# Nanobody edits against a bacterial RING-CH-type domain

The target was a RING-CH-type domain-containing protein from Candidatus Rokubacteria bacterium, possibly one domain of a longer chain. The binder was a nanobody. Numbering ran sequentially along each chain as shown, not by an antibody scheme.

Target sequence: MDAELIRAKIRHKLRTGDLPDRHLLVLAIGPGTGKRCNACDREIYPSDVQCQCDLAVGGGVWFHKTCFALWKRVLRG

Starting nanobody sequence: QVQLVESGGGSVQAGGSLRLSCAASGSTSSIGIFGWFRQAPGKEREGVAALSTSSGSTYYADSVKGRFTVSLDNAKNTVYLQMNSLKPEDTALYYCAADDIKFRVPFDDDLYDYWGQGTQVTVSA

Predicted starting complex, target first:
Amino acid sequence: MDAELIRAKIRHKLRTGDLPDRHLLVLAIGPGTGKRCNACDREIYPSDVQCQCDLAVGGGVWFHKTCFALWKRVLRG
Amino acid sequence: QVQLVESGGGSVQAGGSLRLSCAASGSTSSIGIFGWFRQAPGKEREGVAALSTSSGSTYYADSVKGRFTVSLDNAKNTVYLQMNSLKPEDTALYYCAADDIKFRVPFDDDLYDYWGQGTQVTVSA
Repeated sequence: MDAELIRAKIRHKLRTGDLPDRHLLVLAIGPGTGKRCNACDREIYPSDVQCQCDLAVGGGVWFHKTCFALWKRVLRG
Repeated sequence: QVQLVESGGGSVQAGGSLRLSCAASGSTSSIGIFGWFRQAPGKEREGVAALSTSSGSTYYADSVKGRFTVSLDNAKNTVYLQMNSLKPEDTALYYCAADDIKFRVPFDDDLYDYWGQGTQVTVSA
């Protein structure tokens, strides 16, 4: 998927509260386990690299590692 | 934005000690983790030590455990790497890294967005 399209999705989800706006804990990095990426809404396949993250109040957030990098960049402006 | 400046590198004989410093400036209150990495000629960059700023937890690569100590001086926004019992295989360019996001997997260098320029450590046999 085009990185520009993913950044647009991230910006929208930040505005609506569907993605956190900071302060995650990255728990694990590894091959995808079939989770849906919270940034791009696509499956994280075993051939992809997955960031498994935790929210302070509980609950998980999953990213493709590349989408995680884009999310950080959008947060920083 | 965060800037990191390493210092304290140099040459020492095997068995000696050095203390590296990494001074952080800019938006330093947002830093969640500091990491020390190193890269020897012809090798991939590897994690050495890391420190979480919120919990104070420290992490070490097996190759340096018991010999290196990472610490933080909050008043100076400076992280240190005390390196004791140095060996020739510790010879490398040492980098300080930091990020706003907290990690339990601190040695994945792709996760860190802020990096210093590196300071050379050379250990003679």

The site combined a strand and a helix of the target. The strand offered mostly greasy residues, among them L25, V26, L27 and I29. The helix offered F68 and W71 along with the positive charges of K65, K72 and R76. The nanobody met this surface with its third loop, CDR3. There, D99, D100, D108, D110 and D113 formed salt bridges with the target's basic residues, while I101, F103, R104 and L111 lay against its hydrophobic ones. The backbones of K102 and R104 hydrogen-bonded with the backbone of target V26.

Every effect on binding described here came from a structure prediction model, as did the structures themselves; nothing was measured in a laboratory. Each mutant was compared with the parent sequence, meaning the leading design at that moment.

## D113→A

This edit replaced an acidic residue near the end of CDR3 with alanine, and the mutant came out far behind in the prediction. In the parent sequence, D113 made salt bridges with target K72 and R76 and also lay against R76. With A113, the model no longer settled on a trustworthy placement, so there were no new contacts to compare. Alanine has no charge to offer two basic residues, which probably explains much of the loss. The parent sequence stayed as it was.

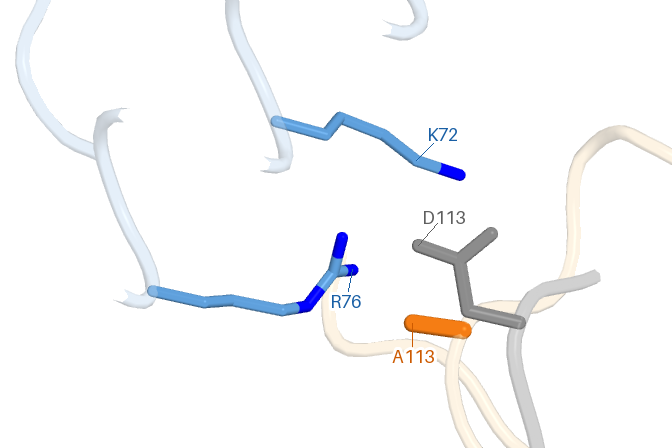
Binder edit D113→A is shown near target residues K72 and R76, with the old side chain in gray, the new one in orange and the target's residues in blue. In every panel, a dashed line is a polar contact in that particular model; the discussion ignores those that don't recur across predictions.

## K102→R

Here one basic residue replaced another in the middle of CDR3, and predicted binding was essentially unchanged. K102 had met the target through its backbone, which hydrogen-bonded with the backbone of V26, and R102 kept that contact. Since the side chain was not part of this bond and the charge stayed the same, a neutral result seems reasonable. The edit was not carried forward.

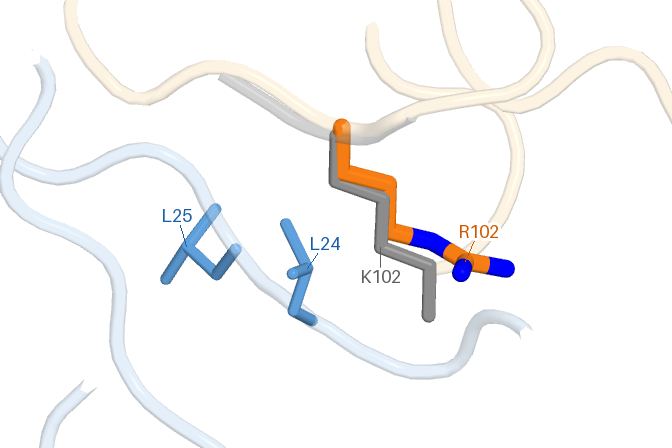
Binder edit K102→R is shown near target residues L24 and L25.

## L111→Y

Predicted binding was greatly reduced when this leucine became tyrosine. L111 had rested on target I29 and F68, and its backbone had hydrogen-bonded to K72. The model gave no reliable placement for Y111. A likely reason is size: the bulkier ring may not have fitted where leucine had. The parent sequence was kept.

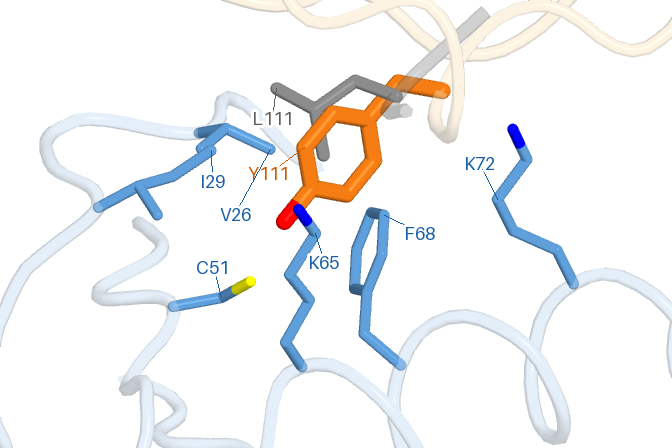
Binder edit L111→Y is shown among target residues V26, I29, C51, K65, F68 and K72.

## I101→Q

This edit exchanged a greasy side chain for a polar one, and the mutant came out ahead in the prediction. I101 had lain against target F68, W71 and K72. Q101 held all three, reached H23 as well, and used its side chain to hydrogen-bond to the backbone of L24. The backbone of K102 also gained a bond with that of L24.

There was a price: D99 lost its salt bridge with R76, and Y114 lost its hydrogen bond to the same residue. The gain probably came from glutamine's ability to hydrogen-bond, which isoleucine's side chain lacks. Q101 became part of the parent sequence.

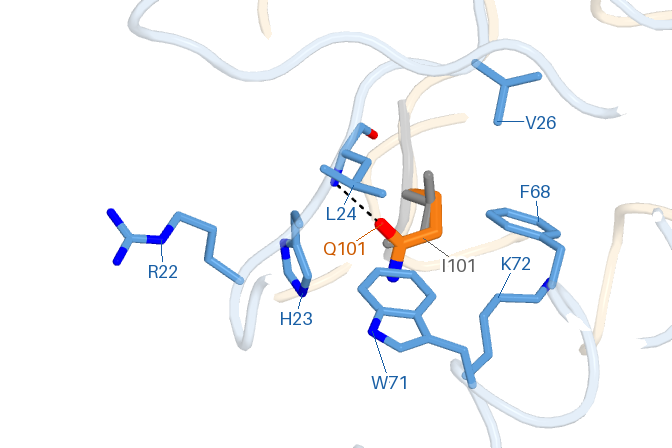
Binder edit I101→Q is shown among target residues R22, H23, L24, V26, F68, W71 and K72.

## D113→N

Asparagine is close to aspartate in size but carries no charge. The mutant fell far behind in the prediction. D113 had again been bridging target K72 and R76, and with N113 the model lost confidence in the placement altogether. Together with the alanine result, this suggests that the negative charge mattered here, not merely a side chain of similar size. D113 was retained.

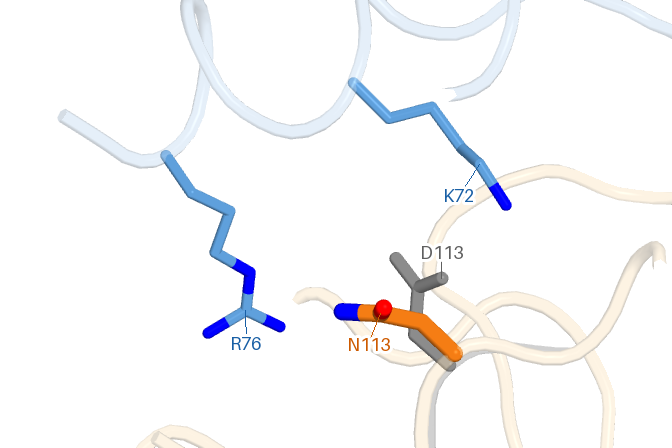
Binder edit D113→N is shown near target residues K72 and R76.

## D110→W

An acidic residue gave way to a large aromatic one, and predicted binding was improved. D110 had touched K65 of the target and formed a salt bridge with it. W110 still lay against K65 but also covered I29 and V49. In exchange, the salt bridges from D110 and D108 to K65 were both gone, and L111 no longer touched I29. The likeliest reading is that broad hydrophobic cover was worth more here than the charge pairing it displaced. W110 was carried forward.

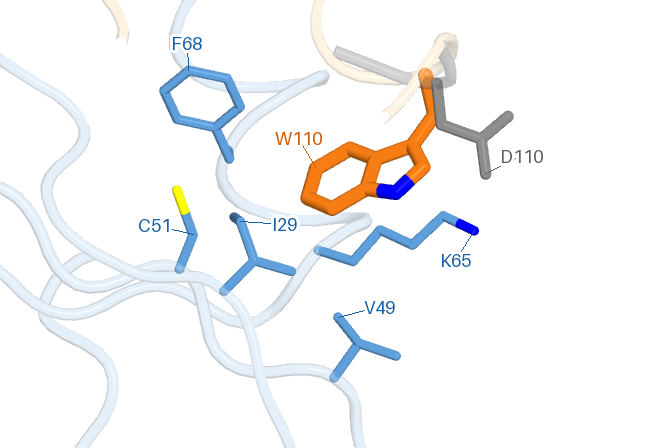
Binder edit D110→W is shown among target residues I29, V49, C51, K65 and F68.

## L111→W

Tryptophan at this position left the mutant far behind in the prediction. By now L111 sat on target V26 and F68, with its backbone still hydrogen-bonded to K72. No dependable placement came back for W111. As with tyrosine, a large ring was probably too bulky for this spot, although the aromatic at neighboring position 110 had been welcome. The parent sequence did not change.

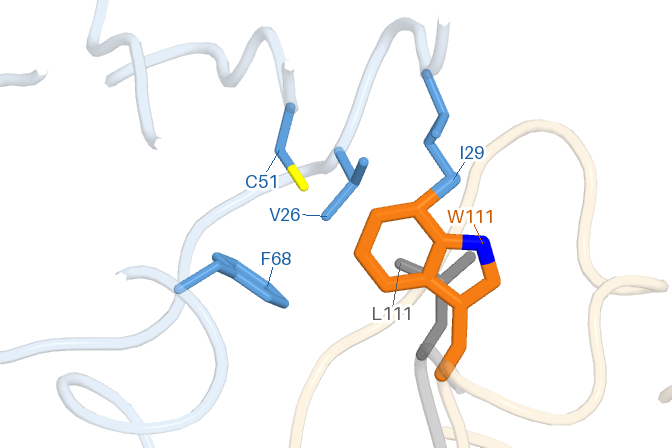
Binder edit L111→W is shown among target residues V26, I29, C51 and F68.

## F103→L

In this mutant a smaller hydrophobic residue took the place of phenylalanine, and predicted binding was about unchanged. Both F103 and L103 lay against target V26. Elsewhere, L111 regained I29 and D113 touched K72, but these additions brought no clear benefit. It appears that a greasy side chain was enough here and an aromatic ring was not required. F103 remained in the parent sequence.

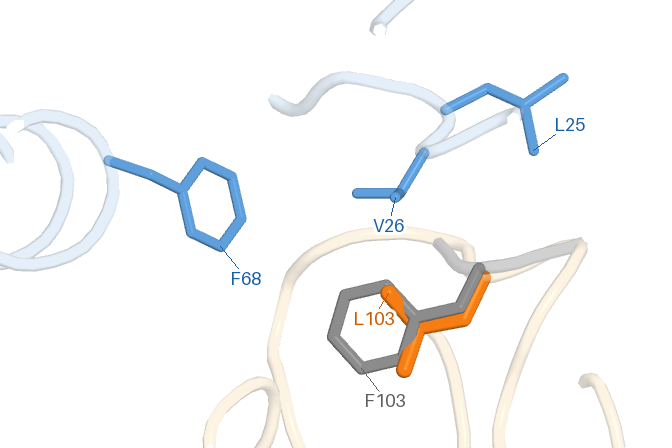
Binder edit F103→L is shown near target residues L25, V26 and F68.

## K102→L, D108→Y and W110→D

With these three edits made together, predicted binding was reduced, though less severely than in the mutants that lost their placement. L102 kept its predecessor's contacts: backbone bonds with target L24 and V26, and packing on L25. Y108 rested on I29, which D108 had scarcely reached. D110 restored the salt bridge with K65 but gave up tryptophan's cover of I29 and V49.

That last exchange reversed an edit that had helped on its own, so it may account for part of the loss, but the three effects could not be separated. None was adopted.

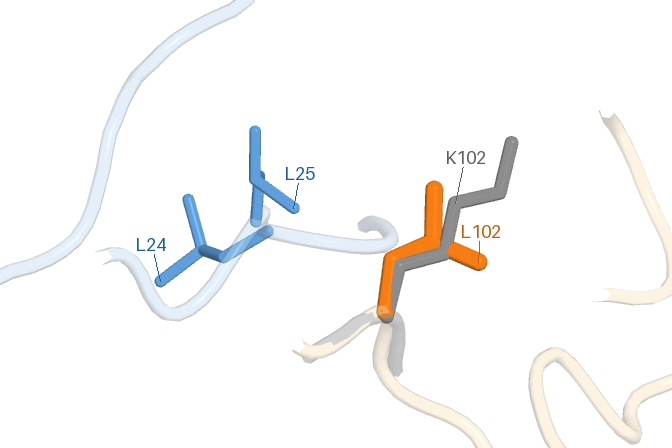
Binder edit K102→L is shown near target residues L24 and L25.

## P106→V

Predicted binding was greatly reduced by this edit, even though neither P106 nor V106 made a steady contact with the target. Around it, V105 lost its contact with L27 while L111 gained one with I29. These small shifts do not explain so large a drop. Proline does restrict the backbone, so a change in loop shape is possible, but the contacts cannot confirm it. P106 was kept.

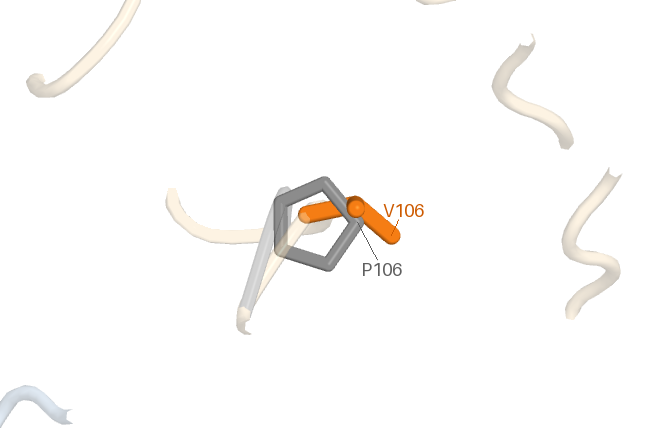
Binder edit P106→V is shown at a position with no target residue close enough to be drawn.

## D99→W, D100→Y and W110→I

This mutant came out far behind in the prediction. D99 had paired with target K72, D100 with R76, and W110 had covered I29, V49 and K65. None of the three replacements was placed with confidence. The edits removed two negative charges facing basic residues, a probable contributor, but no single change could be held responsible. The parent sequence stood.

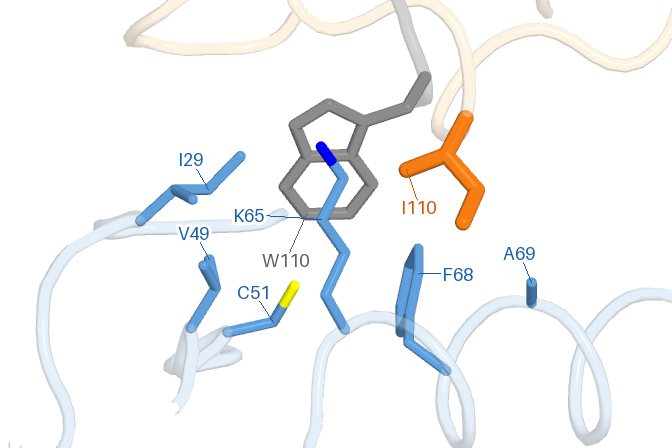
Binder edit W110→I is shown among target residues I29, V49, C51, K65, F68 and A69.

## F103→G

Glycine in place of phenylalanine left predicted binding greatly reduced. F103 had lain against target V26, and the model offered no reliable placement for G103. Leucine had been tolerated here, so the loss probably reflects the absence of any hydrophobic side chain. F103 was retained.

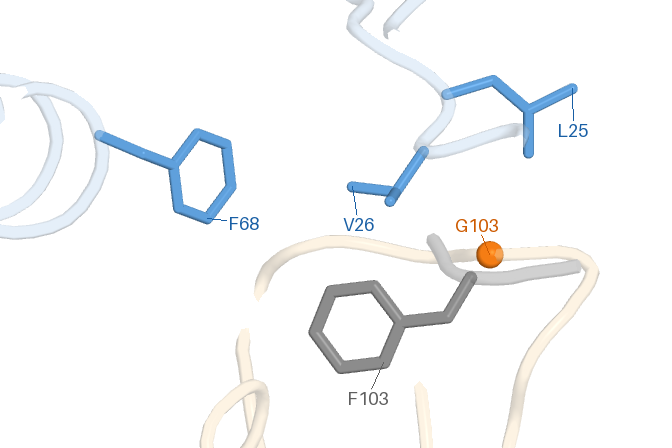
Binder edit F103→G is shown near target residues L25, V26 and F68.

## D100→E, F103→L and D108→I

Made together, these edits improved predicted binding. E100 preserved the salt bridge with target R76 and also touched H23. L103 stayed on V26, as before. I108 settled on I29, a hydrophobic match that D108 had barely approached. Nearby, W110 added C51 and L111 added I29.

F103→L had been neutral alone, so the gain more likely came from one or both of the other edits, though neither was tested separately. All three joined the parent sequence.

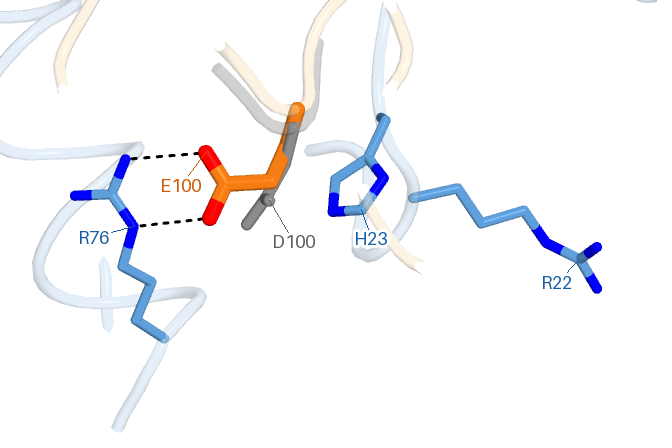
Binder edit D100→E is shown near target residues R22, H23 and R76.

## S52→D and K102→R

This pair joined an edit in CDR2 to one in CDR3, and the mutant came out ahead in the prediction. Neither S52 nor D52 held a steady contact with the target. R102 repeated K102's contacts: backbone bonds with L24 and V26, and packing on L25. The contacts therefore do not explain the gain. K102→R had been neutral in an earlier parent sequence, which hints at S52→D without proving its role. Both edits were carried forward.

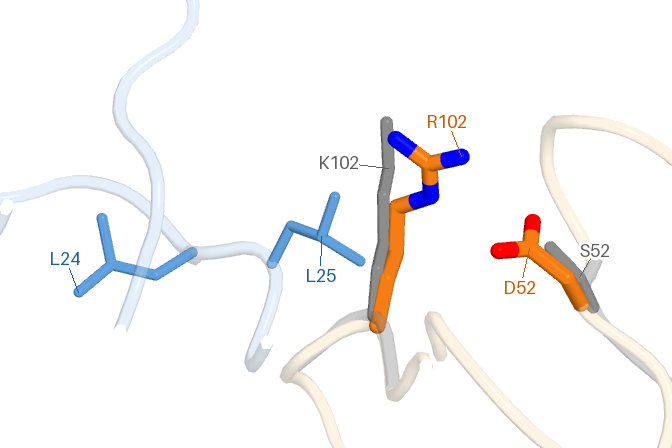
Binder edits K102→R and S52→D are shown with target residues L24 and L25.

## D99→E

Lengthening this acidic side chain left predicted binding about unchanged. D99 and E99 both formed a salt bridge with target K72, and Q101 additionally touched V26 in the mutant. Keeping the same charge probably kept the same effect. D99 stayed in place.

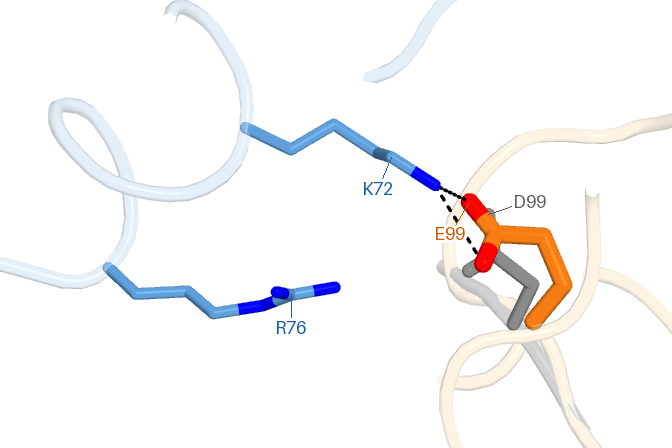
Binder edit D99→E is shown near target residues K72 and R76.

## L111→F and D113→R

This double mutant fell far behind in the prediction. F111 kept its contact with target F68 and its backbone bond to K72, but exchanged I29 for V26. R113 lay against R76, with its positive charge close to those of R73 and R76, where D113 had formed salt bridges with K72 and R76. V105 also lost A28.

Repulsion between like charges is a likely cause, though the phenylalanine may have contributed. Neither edit was adopted.

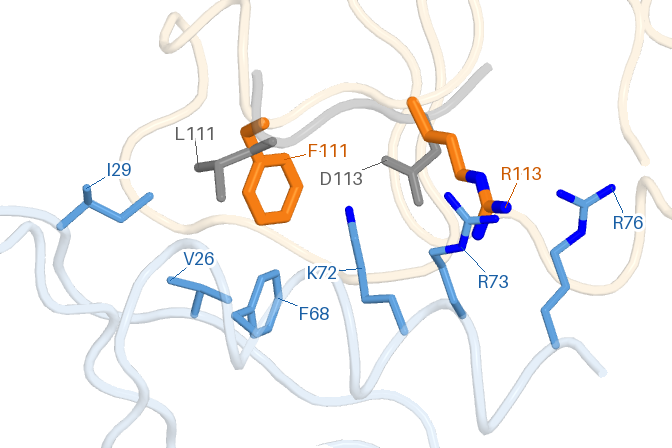
Binder edits L111→F and D113→R are shown among target residues V26, I29, F68, K72, R73 and R76.

## The leading design

The overall best was the parent sequence that carried S52→D, D100→E, I101→Q, K102→R, F103→L, D108→I and D110→W. It came out far ahead of the starting nanobody in the prediction, and its modelled interface was confident.

Final nanobody sequence: QVQLVESGGGSVQAGGSLRLSCAASGSTSSIGIFGWFRQAPGKEREGVAALDTSSGSTYYADSVKGRFTVSLDNAKNTVYLQMNSLKPEDTALYYCAADEQRLRVPFIDWLYDYWGQGTQVTVSA

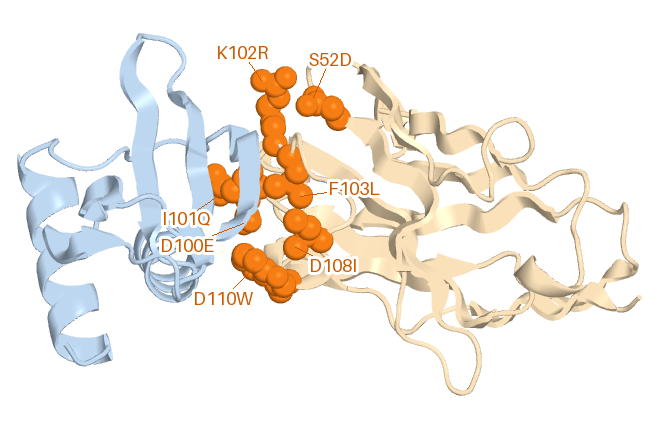
The whole final complex is shown with the target in pale blue, the binder in pale orange and the side chains that differ from the start as orange spheres.

## What this target wants from a binder

The predictions favored a CDR3 that met the target's basic helix residues with acids and its strand with hydrophobic side chains. Position 113 was the most demanding acidic site: aspartate faced K72 and R76, and neither alanine nor asparagine could stand in for it. Arginine also failed there, though alongside another edit. At position 99, aspartate and glutamate served equally well opposite K72. Glutamate at 100 kept the pairing with R76 and came in with a winning combination.

Among the hydrophobic positions, 111 favored leucine. Tyrosine and tryptophan each failed there alone, and phenylalanine failed in company, so large rings are best avoided. Position 110, by contrast, favored tryptophan over aspartate, which suggests that a salt bridge with K65 was dispensable. Position 103 accepted phenylalanine or leucine against V26, but not glycine. Isoleucine at 108 suited I29, although its own share of the gain is unproven.

Glutamine was favored at 101, where it could hydrogen-bond to the backbone of L24 while still covering F68 and W71. Position 102 worked mainly through its backbone, and lysine and arginine were interchangeable when tested alone. P106 is best left alone despite touching nothing, and the benefit seen with D52 remains unexplained.